# Side-chain swaps in a minibinder against a DUF1508 protein

A lone phenylalanine sits among the strands and loops of the binding site on the target, a DUF1508 domain-containing protein from Bacteroidota. None of the binders here was made or assayed, so all structures and binding effects are predictions.

Target: MAKFVISKRTNGEFQFSLKDDSGKILLGSEGYTTHAAVKNGVESVKKNALIEAHIEKKESSNGKFFFNVKASNGQVVATSHLHDTDAHRAEIIEAIKEAEHAPVEDETV

Starting 79-residue minibinder: QEELRRQMAEIRRKLWFRLQMLLEEEEFEEMDEMSSEAFVEAFRRLRAENGFDDPAEVAREEALAARLAELAKLLKANQ

The two are predicted to dock like this:
């Protein structure tokens, strides 16, 4: 089962990631200045990961595939790592739909 | 001066967002401590090395880099 992990960077900024059962990072967030903001980011991913129109598929020029999860206002709230194929990206897009029910492990408490 | 530093940090976070998943914690710490000029050079190098060349994204990123440079000059002028 995938889970969110909230952590604090050495520079004091908060960040979340969505990880699968093996610990592989499916999505990563930007840095946030407050704990409240990073928690809001997690909730935003839970809502938006189910909405196909809010999944922005992208390709790099060196042939890698990735995607962004966007909020309704168009803000990117999380991004995937690079995948070698469209099929691998599609697998991860499908997997993050579980995010709605994913537990949150807050390592900053 | 504190407001300028906060705005500069915000710009760095925006530039970093795409690339942060490519770096180890040690590498992130090194870039976080860089001057604005060194940060932008490292960002551009990593962007190029990883094929992030979507014209719309590059244009936005270059505008942010230009703002960062302007804020850094203002910060130095006010010290």
């Amino acid at each position: 089962m995938a889970k969110f992990v909230i952590s604090k960077r050495t520079n004091g900024e908060f960040q979340f990631s969505l990880k699968d059962d093996s610990g592989k990072i499916l999505l990563g967030s930007e840095g946030y200045t407050t704990h409240a903001a990073v928690k809001n980011g997690v909730e935003s991913v839970k809502k938006n990961a189910l909405i196909e129109a809010h999944i922005e598929k992208k390709e790099s020029s060196n042939g890698k595939f990735f995607f962004n999860v966007k909020a309704s206002n168009g803000q990117v709230v999380a991004t995937s790592h690079l995948h070698d194929t469209d099929a691998h990206r599609a697998e991860i897009i499908e997997a993050i739909k579980e995010a709605e029910h994913a537990p949150v492990e807050d390592e900053t408490v | 001066q504190e407001e300028l530093r906060r705005q500069m940090a915000e710009i760095r976070r925006k530039l970093w967002f795409r690339l942060q998943m490519l770096l180890e914690e040690e590498e992130f710490e090194e870039m976080d401590e860089m001057s604005s000029e060194a940060f932008v050079e490292a960002f551009r190098r990593l962007r190029a090395e990883n094929g992030f060349d979507d014209p719309a994204e590059v244009a936005r990123e270059e505008a942010l880099a230009a703002r960062l440079a302007e804020l850094a000059k203002l910060l130095k002028a006010n010290q």

Each variant was built on the best design so far, called the reference, and compared with it. Swaps were carried forward only where stated.

## 1. Q20A and N50G

Binder Q20, in helix 1, hydrogen-bonded to target R9 and the S29 backbone, while N50, in helix 3, grazed target S60 and N62. The double swap ranked about the same as the starting design. A20 and G50 made backbone hydrogen bonds to target H81 and S60, respectively, but binder M21 lost its packing. Gains and losses may have cancelled.

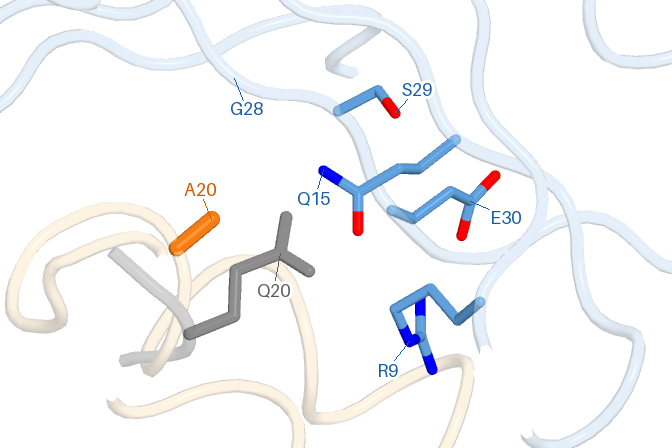
Q20A, with the old side chain gray, the new one orange, and target residues including R9 and S29 blue. The close-ups each come from a single predicted structure, whose polar contacts are dashed; the description keeps to bonds found in a majority of the models.

## 2. R13K

In helix 1, binder R13 formed a salt bridge with target E13 and lay against G31. Lysine was predicted to impair binding, and the variant could not be placed reliably. Since the charge was preserved, arginine's reach or broad guanidinium group probably mattered.

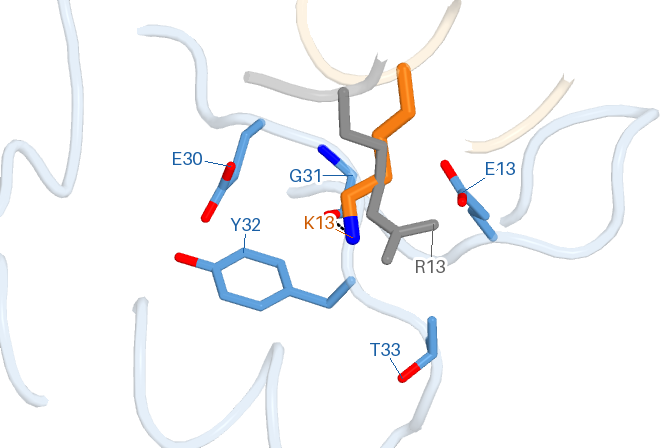
R13K beside target E13 and G31.

## 3. F17N and E29S

Binder F17, in helix 1, covered target S29, E30 and V76 through T79, and E29, in helix 2, hydrogen-bonded to target T10. This pair ranked worse. No dependable binding geometry emerged. Losing the ring's broad contact was a plausible cause, though the two effects were not separated.

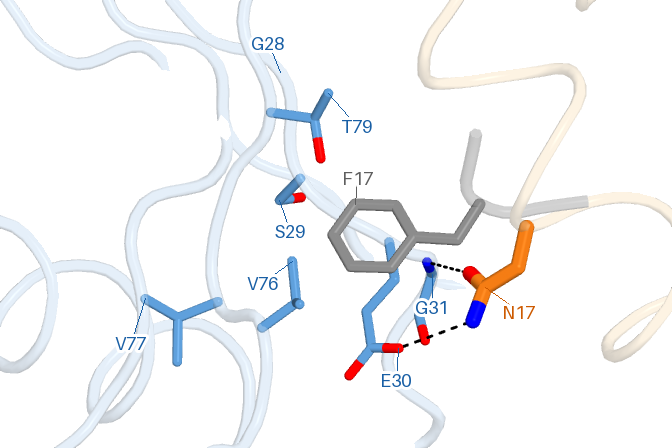
F17N near target S29, E30, V76 and T79.

## 4. F17S and M21H

Here the binder's F17 ring was replaced along with loop residue M21, which rested on target I25, G28 and H81. The variant was inferior by the score, and its placement was uncertain. Both swaps made hydrophobic positions more polar, so either could have weakened the modelled packing.

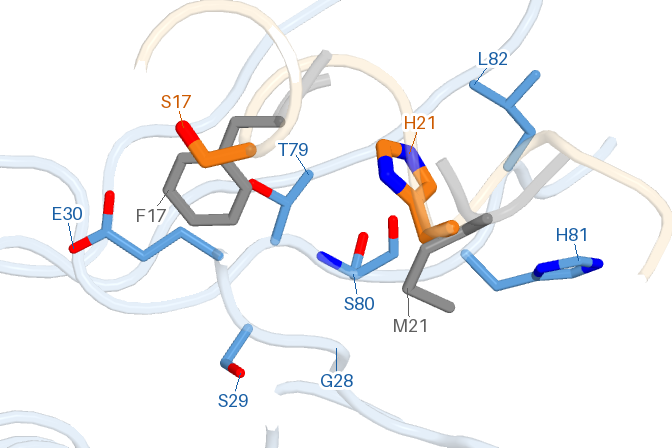
M21H and F17S with target G28, S29, T79 and H81.

## 5. E57W

Binder E57, in helix 4, formed a salt bridge with target K58. Tryptophan ranked worse and left the complex poorly defined. A bulky, neutral ring cannot supply that charge pairing, which may explain the decline.

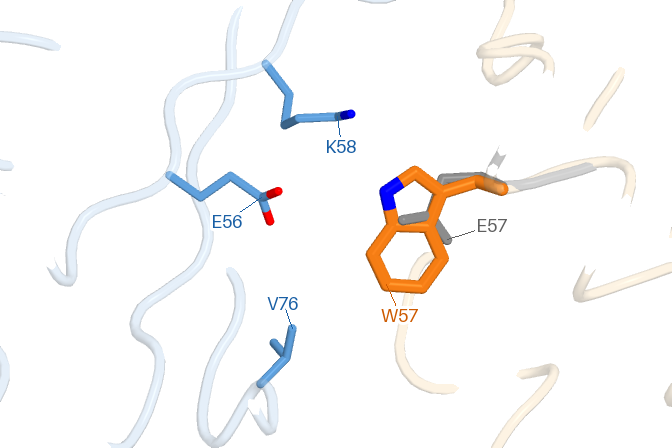
E57W alongside target E56, K58 and V76.

## 6. F17A

This swap trimmed binder F17 to a methyl group, removing the ring from the patch around target V76 and T79. Predicted binding was impaired, and no trustworthy arrangement was found. With no second swap involved, the result pointed to a need for the phenyl ring's packing surface.

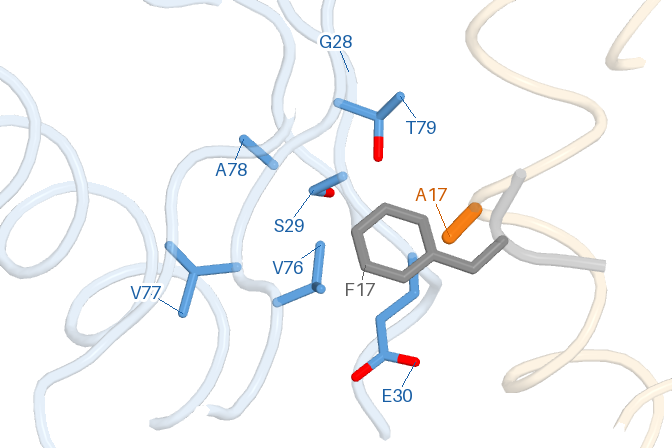
F17A facing target S29, E30 and V76 through T79.

## 7. M21P

Proline replaced binder M21, which contacted target I25, G28 and H81 from the loop after helix 1. The variant was superior by the score and became the reference.

P21 nestled against target F66, T79, H81 and L82, with a backbone-to-backbone hydrogen bond to L82. Binder W16 gained packing against target R9 and E30, while binder F28 lost its packing against R9. Proline restricts backbone rotation and may have held the loop in a shape suited to this patch.

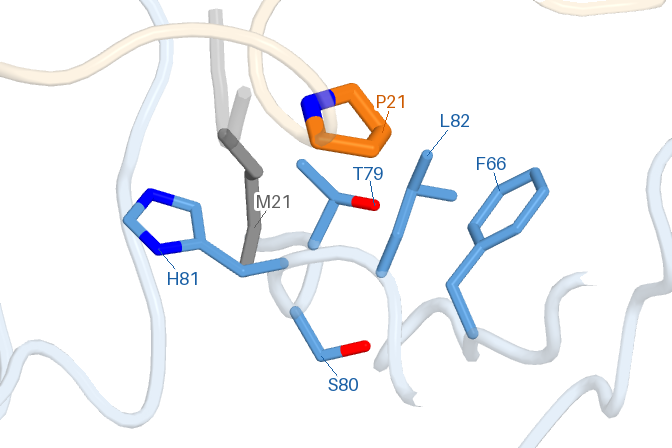
M21P near target F66, T79, H81 and L82, with the old binder laid onto the new pose.

## 8. N50G

Binder N50, now swapped alone, only brushed target S60, N62 and L82. Glycine was predicted to improve binding and was kept.

G50 also made only faint contacts. Elsewhere, binder Q20 gained a hydrogen bond to target Q15, while binder F52 lost some packing. Glycine may have eased the turn out of helix 3. In variant 1, Q20A or the absence of P21 could have hidden that benefit.

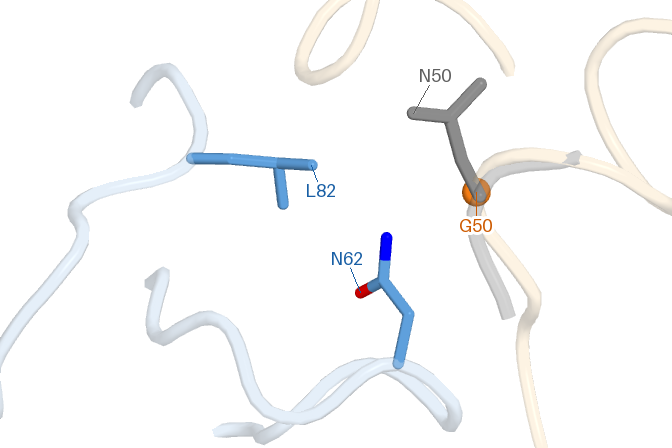
N50G next to target N62 and L82.

## 9. R18F and E57K

Binder R18, in helix 1, lightly touched target K58 and F66, and binder E57 still paired with K58. Together the swaps ranked far worse, with no reliable docking. Placing lysine opposite lysine probably turned attraction into repulsion, in keeping with E57W, but R18F may have contributed.

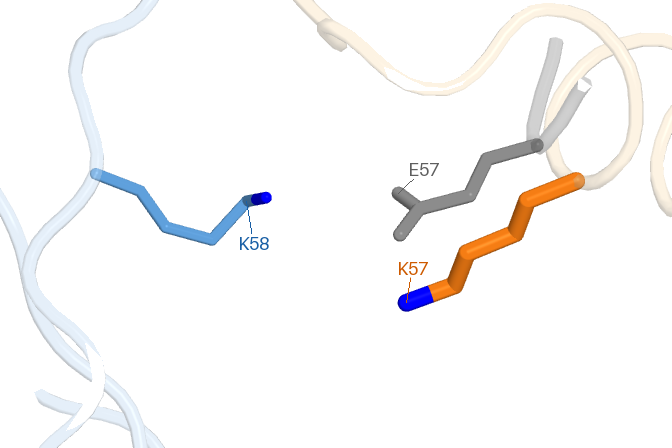
E57K opposite target K58.

## 10. L22I and F52L

Two binder loop residues changed: L22, which leaned on target L82, and F52, which met target F66. The variant ranked better, and both swaps were carried forward.

I22 and L52 kept the same partners, and the backbone of binder G51 regained a hydrogen bond to target S61. The reshaped hydrophobic side chains may have fitted more comfortably, though neither could be credited alone.

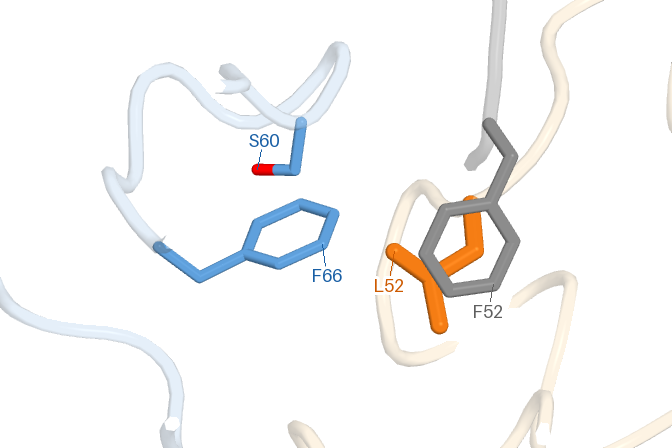
F52L beside target S60 and F66.

## 11. R13K

In the updated reference, binder R13 still touched target G31 and formed its salt bridge with E13. Lysine was again inferior by the score. This time K13 remained against both residues but lacked the salt bridge, suggesting that arginine's geometry was better for reaching the carboxylate.

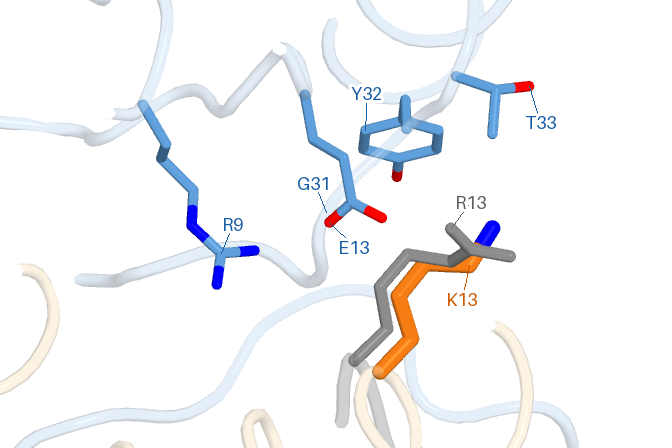
R13K among target R9, E13 and G31.

## 12. W16L

Binder W16, in helix 1, lay against target R9. Leucine was predicted to improve binding greatly, and this variant became the reference.

L16 scarcely reached R9. In the binder's helix 2, however, E29 gained packing against target R9 and a hydrogen bond to the T10 backbone, and D32 hydrogen-bonded to target N11. Removing the bulky indole probably let that helix settle against the target.

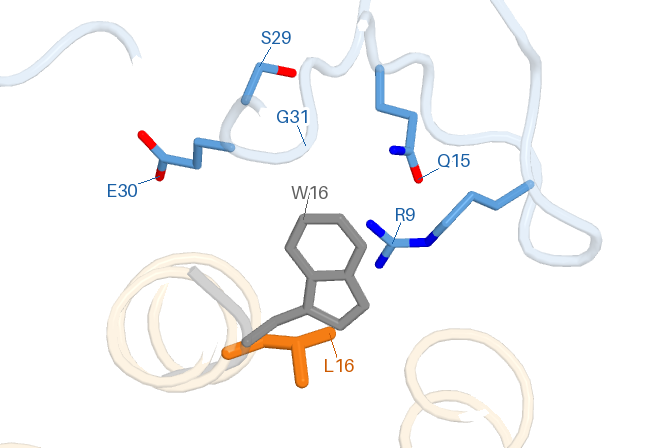
W16L with target R9, Q15 and E30.

## 13. P21F

Binder P21 sat against target F66, T79, H81 and L82 and bonded to the L82 backbone. With phenylalanine there, the design ranked far worse.

F21 shifted toward target I25 and G28, much like the original methionine, and lost F66 and the backbone bond. Binder I22 also lost its packing with target L82. A larger hydrophobic group apparently could not replace proline's compact, constrained shape.

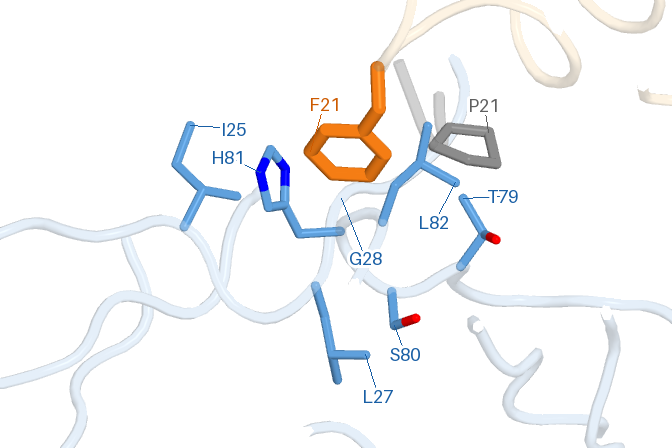
P21F amid target I25, G28, H81 and L82.

## 14. L16S

Serine replaced binder L16, which only skimmed target R9. The score was essentially unchanged, so leucine stayed. S16 had no persistent target contact, and binder E25 lost its salt bridge with target K19. This tolerance suggested that W16L had helped mainly by removing bulk.

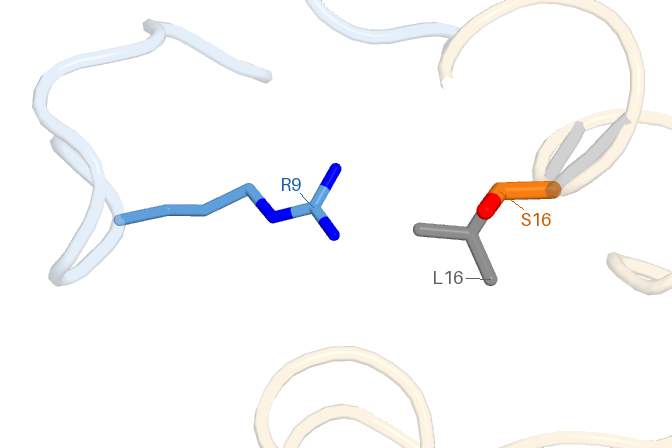
L16S near target R9.

## 15. F17R and E29Q

Binder F17 spanned target S29, E30, V76, A78 and T79, while binder E29 touched target R9 and hydrogen-bonded to T10. The pair was predicted to impair binding severely. R17 retained only E30, and Q29 hardly reached T10. A charged group likely suited the ring's partly hydrophobic patch poorly, although both positions lost contacts.

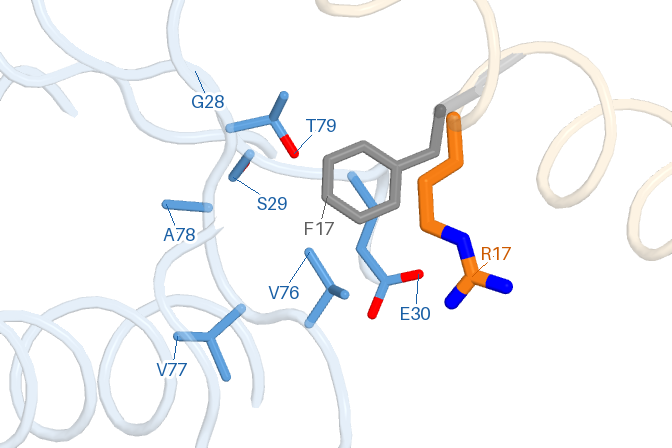
F17R facing target E30, V76, A78 and T79.

## 16. R13M and I22K

Binder R13 supplied the salt bridge to target E13, and binder I22 rested against target L82. By the score, this variant was far inferior.

M13 moved to target R9, K22 made little contact with L82, and binder E29 lost its hydrogen bonds to target T10. Removing a paired charge and adding one at a hydrophobic contact could each have hurt.

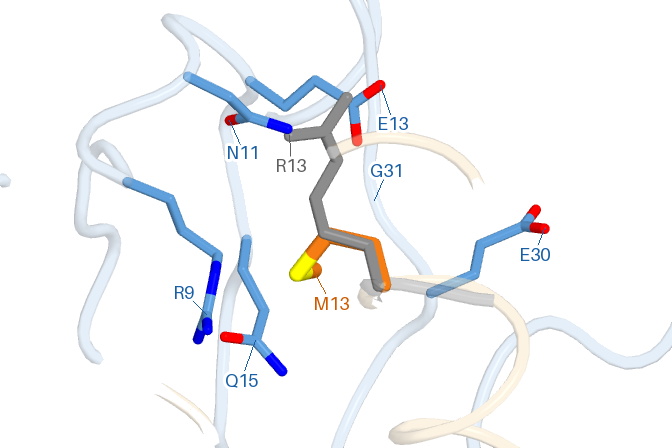
R13M near target R9, E13 and G31, with the old binder overlaid on the new pose.

## 17. F28W and E29Y

In the binder's helix 2, F28 grazed target R9, while E29 contacted R9 and hydrogen-bonded to target T10. The larger aromatics ranked worse. Both pressed against R9, but the T10 bonds disappeared, as did binder D32's contacts with target N11. The aromatic packing seemed a poor trade for that polar network.

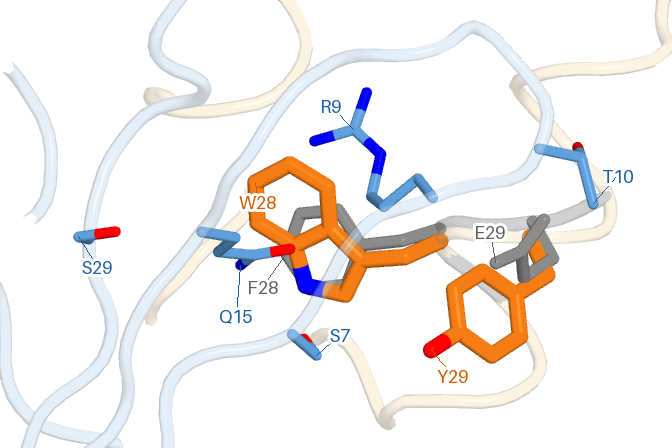
E29Y and F28W beside target R9 and T10.

## 18. F17W

Tryptophan enlarged binder F17, whose ring covered target S29, E30, V76, A78 and T79. The variant ranked far worse. W17 kept all those partners and added target G28 and V77, so lost contacts did not explain the result. The indole may simply have been too large to fit well.

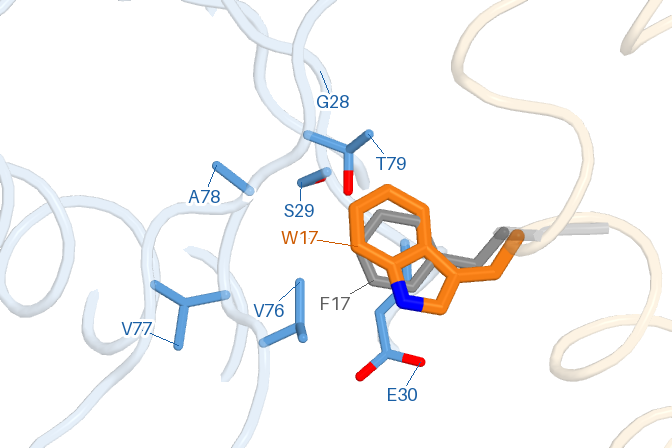
F17W with target G28 through E30 and V76 through T79.

## The final design and what the target favors

The best design was variant 12, carrying W16L, M21P, L22I, N50G and F52L. It ranked far better than the start, and its interface was predicted with confidence.

Final sequence: QEELRRQMAEIRRKLLFRLQPILEEEEFEEMDEMSSEAFVEAFRRLRAEGGLDDPAEVAREEALAARLAELAKLLKANQ

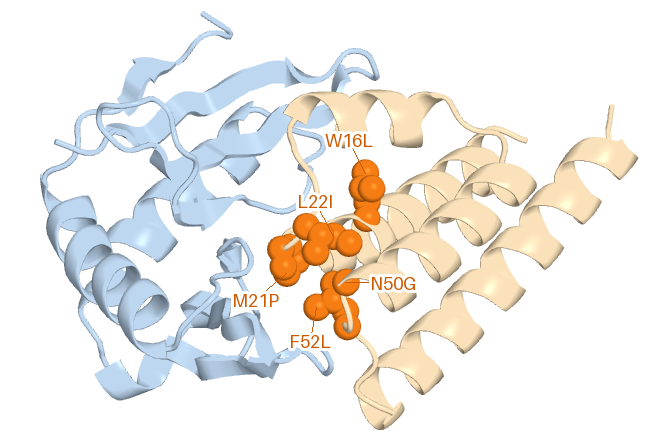
The final complex, with the target pale blue, the binder pale orange and side chains that differ from the start as orange spheres.

The predictions favored phenylalanine at binder position 17, over target S29, E30, V76, A78 and T79; both smaller and larger replacements ranked worse. They also favored proline at 21, against target F66 and L82, with aliphatic side chains at binder positions 22 and 52, which were introduced as a pair.

Around this core, the preferred polar contacts were binder R13 with target E13, and binder E29 and D32 with target R9 through N11. A modest side chain at 16 appeared to leave room for the latter network. Glycine was favored at 50, just before the binder loop that hydrogen-bonded to target S61.

The predictions argued against tryptophan at binder positions 16 and 17, phenylalanine at 21 and lysine at 13. Paired swaps cautioned, less directly, against a charge at 22 and larger aromatics at 28 and 29. Keeping binder E57 also looked preferable, although its salt bridge with target K58 was not among the final contacts.